Engineer: How does an antibody grip a surface where tyrosine rings, which need covering, lie among charged side chains and loop backbone, which need polar partners? That is the problem posed by an HTH deoR-type domain-containing protein from Eubacteriales.

The target sequence is: MQGTAERRAEIMKKLCRRRKDTIGNLAHELGVSERTVRRDLEALSLSEPIYTQSGRYGGGVYVDEGYSLSRMYMTEEELNVLHKLADFADKQDPCTLSEEEKKQLRAMIAVYTKPKINRKGV

The starting Fv, with heavy chain HC and light chain LC, is: VH: QVQLQQSGAELVRPGTSVKVSCKASGYDFTNSSMEWIKQRPGQGLEWIGVIIPARGYTNYNEKFRVKATLTADKSSSTAYMQLSSLTSDDSAVYFCARILDDYWGQGTLVTVSA VL: DIVMTQAAPSVPVTPGESVSISCRSSKSLLESNGDTNLFWFLQRPGQSPQVLIYRASNRASGVPDRFSGSGSGTAFTLRISRVEAEDVGVYYCMQNPEIRLTFGSGTRLEIK

Backbone model:
Amino acid sequence: MQGTAERRAEIMKKLCRRRKDTIGNLAHELGVSERTVRRDLEALSLSEPIYTQSGRYGGGVYVDEGYSLSRMYMTEEELNVLHKLADFADKQDPCTLSEEEKKQLRAMIAVYTKPKINRKGV
Amino acid sequence: QVQLQQSGAELVRPGTSVKVSCKASGYDFTNSSMEWIKQRPGQGLEWIGVIIPARGYTNYNEKFRVKATLTADKSSSTAYMQLSSLTSDDSAVYFCARILDDYWGQGTLVTVSA
Amino acid sequence: DIVMTQAAPSVPVTPGESVSISCRSSKSLLESNGDTNLFWFLQRPGQSPQVLIYRASNRASGVPDRFSGSGSGTAFTLRISRVEAEDVGVYYCMQNPEIRLTFGSGTRLEIK
């Protein structure tokens, strides 16, 4: 059973990946009532750019164009330190980090590195 | 009963701006989406964008991101679309609509003429 | 953006006969919940558009059962049986799996 914070984070992850979903489908996938999902969306909408569109023939919950999950990205200096540590760990023999832990370190660096912007005309 | 009443036809000069209004009644205007649609004479439908008045959320077709500005006045339940730097390509009928509910304004003809 | 293609700009029909109108999308319109968010609209001369079909196959309120929609994924068909004079107009498909809507170019139904 997910806690409320974990469930709300999952809702945001699903919406950012899918760009749109319905309250019914979110409730089904999360194993909670539609009332619970509506409460979650109300809470999320205070700080997240999500929007509900309704109508007789369609609608859903949407995330704003181009929005990805908010992330505090590391500075260049912070990234440089972590890259040095990751490089050191890769070369150290014996190393206290397992191969799986080394993979996790590299994955964390990738997650917190600011994505490059694909620009056209800006 | 849902009604979307648009402002009247506009005859305007190139290089100017025009603002089309859409007065809504019969539903929760503030918390509901409204779409704007362009239709040039004898041509198809183009989606311009959507507004959700409560927080001023807008999303635009990239083709219209610079051309069109969508706003709303919650106190009067009136949505607006402003078109800037008008050219002859902007001559069209413009609809406000709640597309997913099948409620449409009557359309506003904008004619851009030298 | 999802491109909606209606290859036929017009379709002639004899009153009382049946006609089919095709639409294709550049990307699957299937959503995670199993719905296919494809709409069909009719615009009669001088009028605003109206919804005929939503979610690919469901008739909107007040739409006669001689209108039916089919298809999934990227290929869709609107069928009109026993065509009547009031059916003259332009038929558009539209997608809504995203907040940004796109329409097909339209297919004009002509009475022979």

Analyst: The structures and binding changes here are all computed predictions, with nothing measured in a lab. Numbering is sequential along each chain and follows no antibody scheme.

Engineer: Is LC p.Tyr54Val predicted to bind more strongly than the starting design, our baseline?

Analyst: No, more weakly. This framework tyrosine lies against target Tyr57. Valine still reaches that ring, but probably covers it less well.

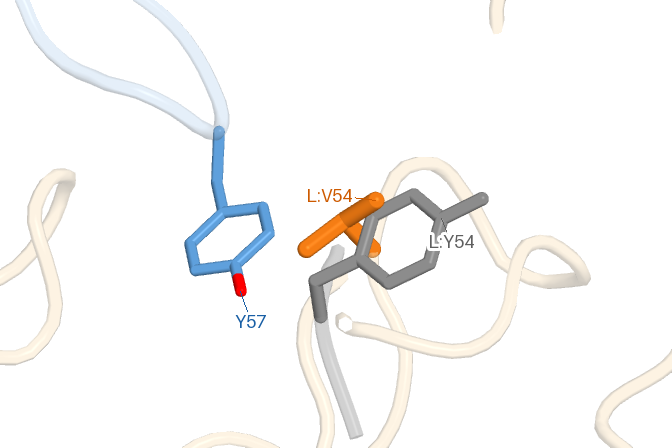
LC p.Tyr54Val beside target Tyr57, with the old side chain gray, the new one orange and the target blue. Each close-up shows one of several predicted models, with close polar atoms joined by dashes; only those that persist from model to model count as bonds in the text.

Engineer: How would binding shift with HC p.Ile52Leu?

Analyst: It is not expected to shift. Both isomers rest against target Tyr51 from CDR-H2, so the exact branching seems unimportant. Isoleucine stays.

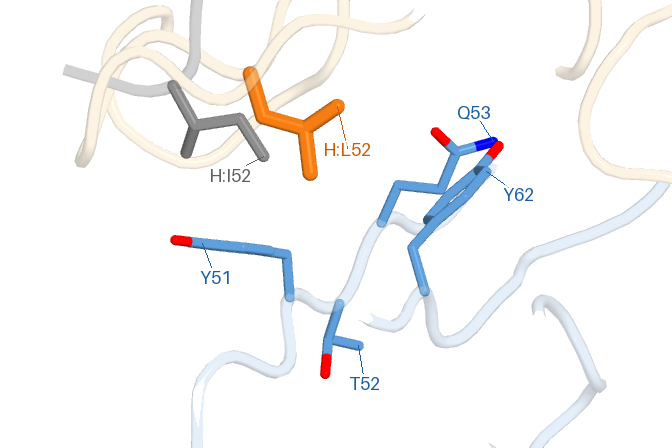
HC p.Ile52Leu with target Tyr51, Thr52, Gln53 and Tyr62.

Engineer: What is the verdict on LC p.Tyr54Arg: tighter, looser or the same?

Analyst: Far looser, by prediction. The variant cannot be placed reliably on the target, so its contacts are unknown. A flexible, charged side chain is plausibly a poor substitute for the ring beside target Tyr57.

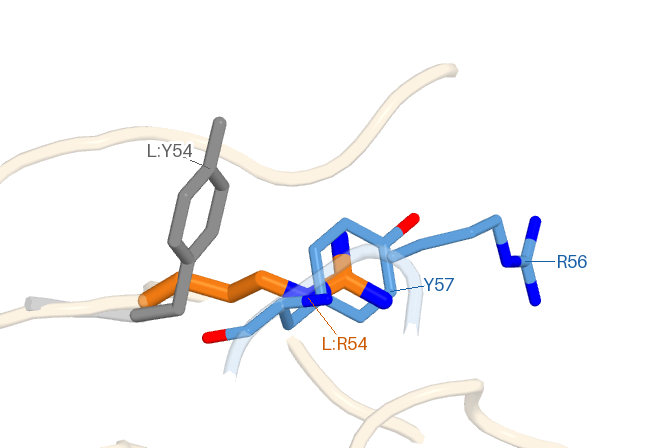
LC p.Tyr54Arg laid onto the earlier design's pose, with target Arg56 and Tyr57.

Engineer: Is binding increased, decreased or unchanged by HC p.Tyr57Asn?

Analyst: Predicted binding is essentially unchanged, and the baseline stands. This CDR-H2 tyrosine touches target Tyr51 and Asp64, hydrogen bonding to the latter. Asparagine keeps only the Tyr51 contact, which suggests the bond to Asp64 is dispensable.

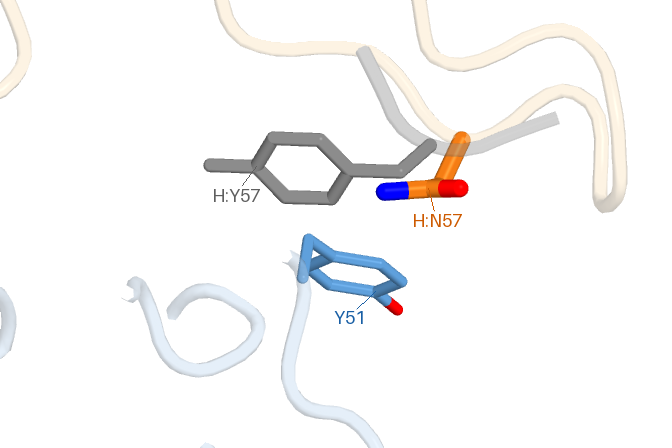
HC p.Tyr57Asn near target Tyr51, with the old binder laid onto the new pose.

Engineer: Tell me what HC p.Leu100Tyr/LC p.Ala60Ile does to affinity.

Analyst: It leaves predicted affinity about level, so neither is kept. In CDR-H3, tyrosine preserves leucine's packing with target Gln53 and Gly58 and its backbone bonds to target Arg56 and Tyr57. It also reaches target Gly59 and hydrogen bonds to target Lys20. Isoleucine in CDR-L2 touches target Tyr57, as alanine does. However, LC Val51 and Ser61 lose hold of that residue, and LC Glu31 loses its salt bridge to target Lys20. Gains and losses may cancel.

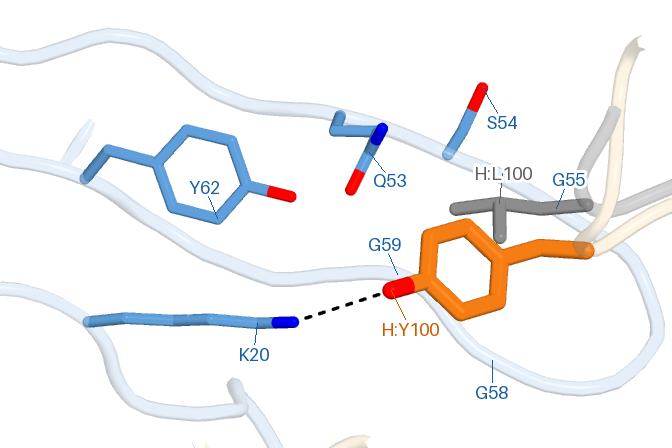
HC p.Leu100Tyr among target Lys20, Gln53, Gly58, Gly59 and their neighbors.

Engineer: Is HC p.Tyr57Met/HC p.Asp102Tyr going to bind worse?

Analyst: Yes, far worse in the prediction. In the baseline, HC Tyr57 meets target Tyr51 and Asp64, while HC Asp102 in CDR-H3 adjoins target Tyr57. No dependable complex emerges for the variant, and this pair alone cannot show which replacement is responsible.

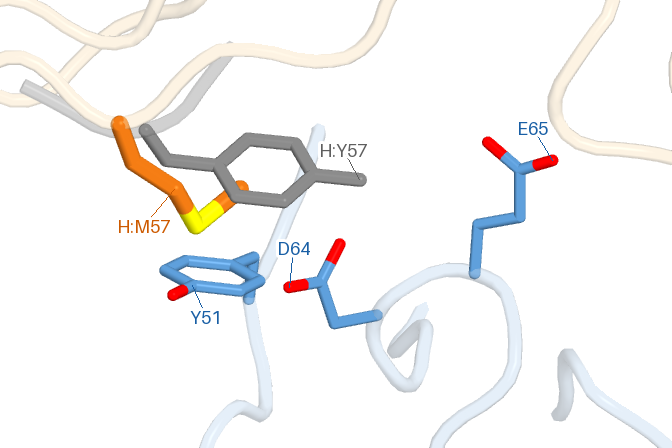
HC p.Tyr57Met laid onto the earlier design's pose, with target Tyr51, Asp64 and Glu65.

Engineer: Is HC p.Asp102Met a stronger binder than the baseline?

Analyst: No, it is predicted to be weaker. Methionine keeps aspartate's contact with target Tyr57, while elsewhere LC Ser32 loses its hydrogen bond to target Asn25. A short, polar residue may fit better here, though the contacts do not settle why.

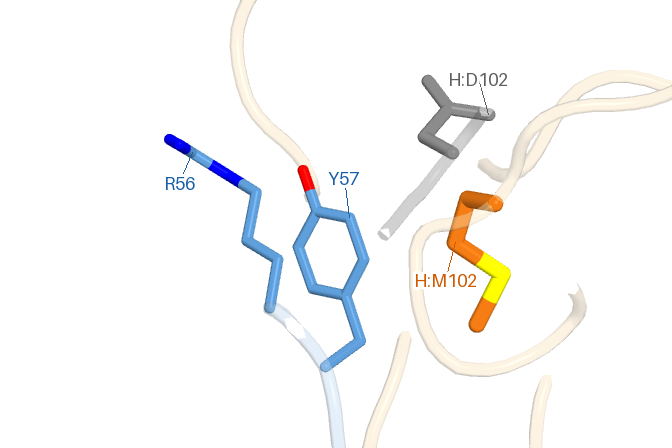
HC p.Asp102Met beside target Arg56 and Tyr57.

Engineer: How would binding respond to LC p.Ser32Gly?

Analyst: Modelled binding hardly moves, so serine stays. Glycine gives up the CDR-L1 hydrogen bond to target Asn25 and makes no lasting contact. HC Ser33 also loses its bond to target Gln53, while LC Asn96 gains one to target Tyr62. The hydroxyl at LC position 32 appears optional.

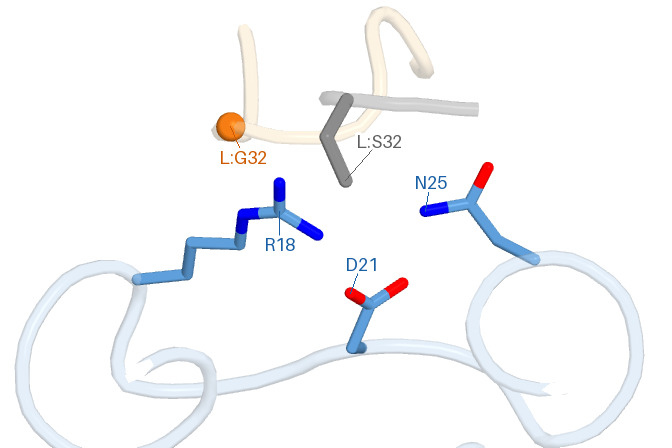
LC p.Ser32Gly with target Arg18, Asp21 and Asn25.

Engineer: Tighter, looser or the same for LC p.Ile99Val?

Analyst: About the same, as computed, and it is not carried forward. Isoleucine in CDR-L3 leans on target Tyr62, and valine touches both that ring and target Tyr51. Several hydrogen bonds rearrange elsewhere, but a smaller branched hydrophobe seems to serve equally well.

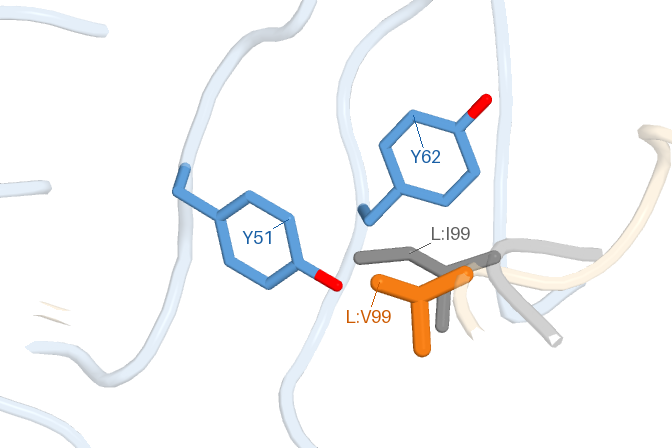
LC p.Ile99Val with target Tyr51 and Tyr62.

Engineer: How do you classify the effect of HC p.Arg98Pro/LC p.Pro97Ala on binding?

Analyst: As roughly unchanged in the prediction, so the baseline holds. Proline in CDR-H3 drops arginine's hydrogen bond to the backbone of target Ser54. LC position 97 only grazes target Lys20 with either residue. LC Glu31 trades its salt bridge for a hydrogen bond to target Asn25, and HC Ile52 and Tyr57 gain contact with target Tyr62, which may compensate.

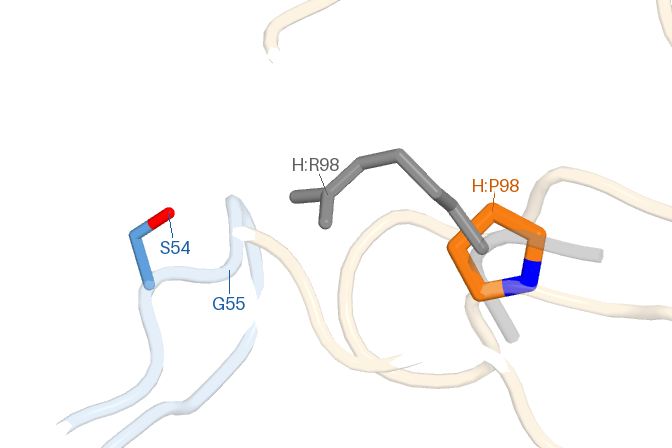
HC p.Arg98Pro near target Ser54 and Gly55.

Engineer: What does HC p.Asp102Tyr alone do to affinity?

Analyst: It lowers predicted affinity sharply, leaving no trustworthy pose to inspect. This replacement could therefore account for the earlier pair's drop. Since methionine also fares worse than aspartate, I infer that this spot beside target Tyr57 disfavors bulk, needs the negative charge, or both.

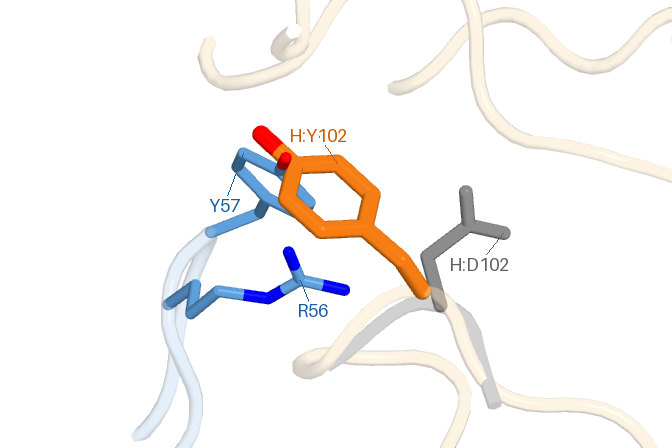
HC p.Asp102Tyr laid onto the earlier design's pose, with target Arg56 and Tyr57.

Engineer: Is HC p.Tyr103Ala going to bind worse?

Analyst: No, about equally by prediction, and the baseline is retained. This CDR-H3 tyrosine only brushes target Arg56, and alanine has no persistent contact. A few contacts come and go elsewhere, but removing a ring so marginal to the interface apparently costs little.

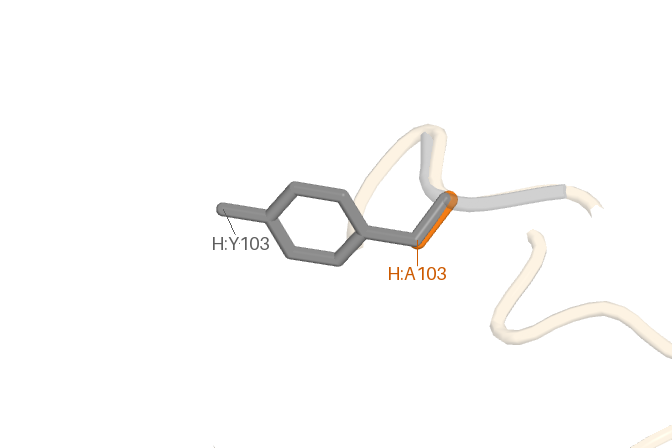
HC p.Tyr103Ala, with the old binder laid onto the new pose and no target residue near enough to draw.

Engineer: Does HC p.Tyr57His make a stronger binder than the baseline?

Analyst: Yes, it is predicted to be stronger and becomes the baseline. Histidine keeps the contact with target Tyr51 and exchanges target Asp64 for packing and a hydrogen bond with target Tyr62. Its compact ring carries nitrogens that can donate or accept such bonds. Asparagine does not engage Tyr62, which may explain why it brings no gain. Elsewhere, LC Glu31 leaves its salt bridge with target Lys20 for target Thr22 and Asn25, so the cause may not be purely local.

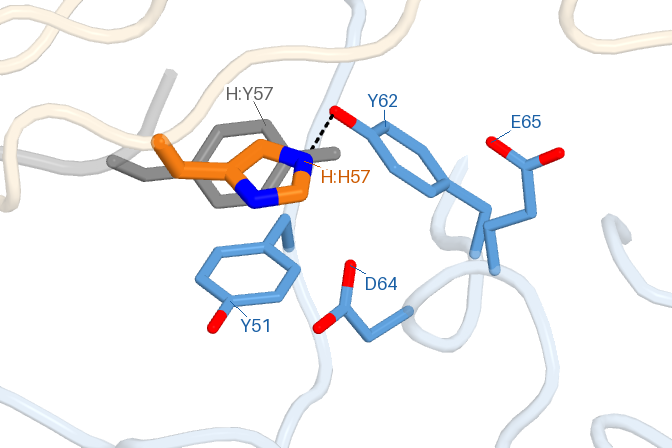
HC p.Tyr57His with target Tyr51, Tyr62, Asp64 and Glu65.

Engineer: How would binding shift if this baseline took on LC p.Glu31Gln?

Analyst: It is expected to strengthen, and glutamine is carried forward. The CDR-L1 glutamate hydrogen bonds to target Thr22 and touches target Asn25, but its negative charge sits close to target Asp21. Glutamine keeps both contacts and also bonds to Asp21. A neutral amide of similar shape probably turns a repulsion into a partnership.

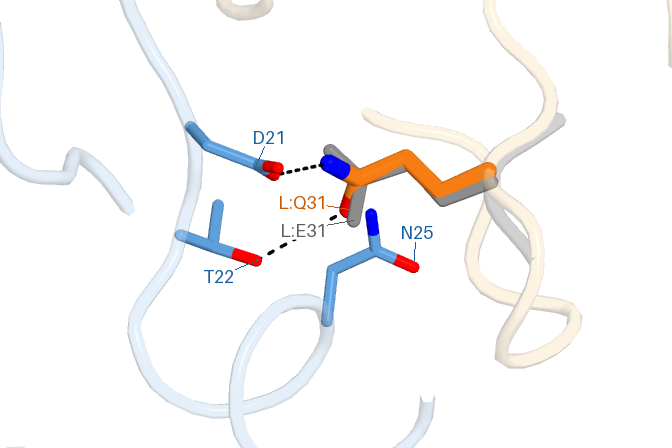
LC p.Glu31Gln with target Asp21, Thr22 and Asn25.

Engineer: Your verdict on HC p.Leu100Tyr/LC p.Pro97Ser: tighter, looser or the same?

Analyst: Tighter, as modelled, and both join the baseline. Tyrosine again keeps leucine's contacts while adding target Gly59 and a hydrogen bond to target Lys20. Serine, like proline, merely skims that lysine. LC Asn96 and Ile99 lose hydrogen bonds to target Lys20 and Gln53, respectively. A flat ring should suit a glycine-rich loop, but the earlier design containing it shows no gain. Both the partner replacement and the baseline differ now, so neither residue can take sole credit.

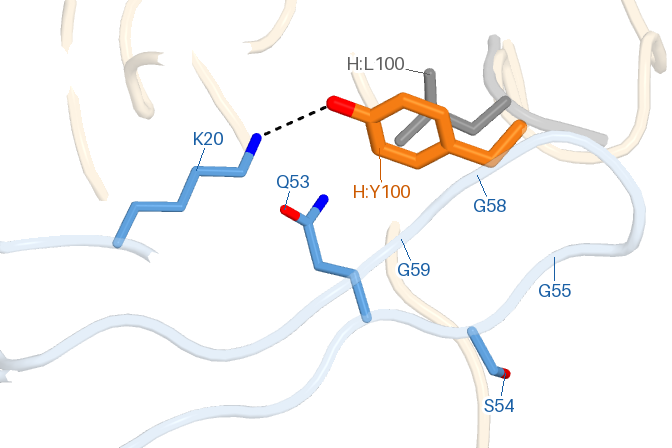
HC p.Leu100Tyr with target Lys20, Gln53, Ser54, Gly55, Gly58 and Gly59.

Engineer: Is HC p.Ile52Gly/LC p.Ile99Val going to bind worse?

Analyst: Yes, predicted binding is worse, so neither is kept. Glycine nearly abandons isoleucine's contact with target Tyr51, and HC His57 lets go of target Tyr62, touching target Pro49 and Asp64 instead. Valine still meets target Tyr62 and adds target Arg19. Valine alone is neutral on the starting design, so glycine is the likelier cause, though it is not isolated.

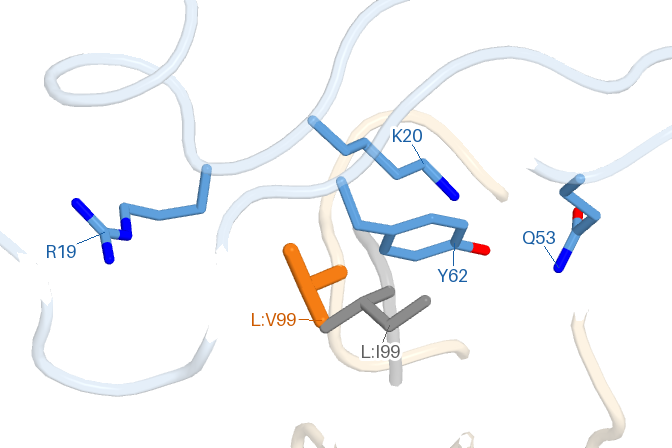
LC p.Ile99Val with target Arg19, Lys20, Gln53 and Tyr62.

Engineer: Which design comes out best overall?

Analyst: The one carrying HC p.Tyr57His/HC p.Leu100Tyr/LC p.Glu31Gln/LC p.Pro97Ser. It is predicted to bind far better than the start, with a confidently modelled interface.

Its sequence is: VH: QVQLQQSGAELVRPGTSVKVSCKASGYDFTNSSMEWIKQRPGQGLEWIGVIIPARGHTNYNEKFRVKATLTADKSSSTAYMQLSSLTSDDSAVYFCARIYDDYWGQGTLVTVSA VL: DIVMTQAAPSVPVTPGESVSISCRSSKSLLQSNGDTNLFWFLQRPGQSPQVLIYRASNRASGVPDRFSGSGSGTAFTLRISRVEAEDVGVYYCMQNSEIRLTFGSGTRLEIK

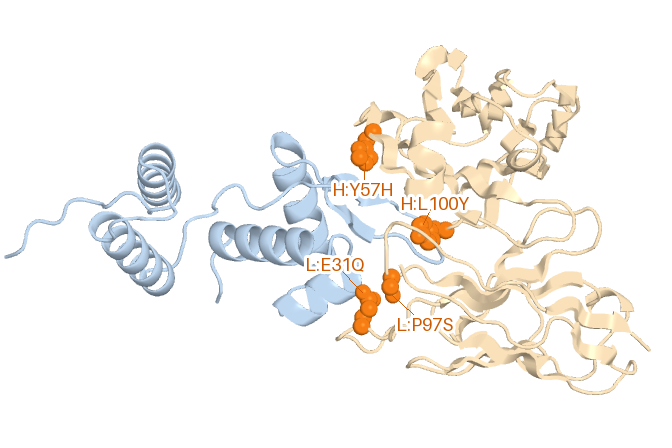
The whole final complex, with the target pale blue, the binder pale orange and side chains that differ from the start as orange spheres.

Engineer: What does this target want from a binder, then?

Analyst: The predictions favor close cover for its tyrosines. Target Tyr57 is best served by an aromatic ring at LC 54 and a short, acidic aspartate at HC 102, with LC Phe39, Val51 and Ala60 around it. Target Tyr51 and Tyr62 suit branched hydrophobes at HC 52 and LC 99, plus a histidine at HC 57 that touches both.

Among the polar positions, they favor a neutral amide at LC 31, facing target Asp21 and Thr22. Tyrosine at HC 100, alongside serine at LC 97, holds the target's glycine-rich loop and reaches its Lys20, while HC Ser33 and Glu35 bond to target Gln53. They argue against valine or arginine at LC 54, bulky residues at HC 102 and, less certainly, stripping the side chain from HC 52.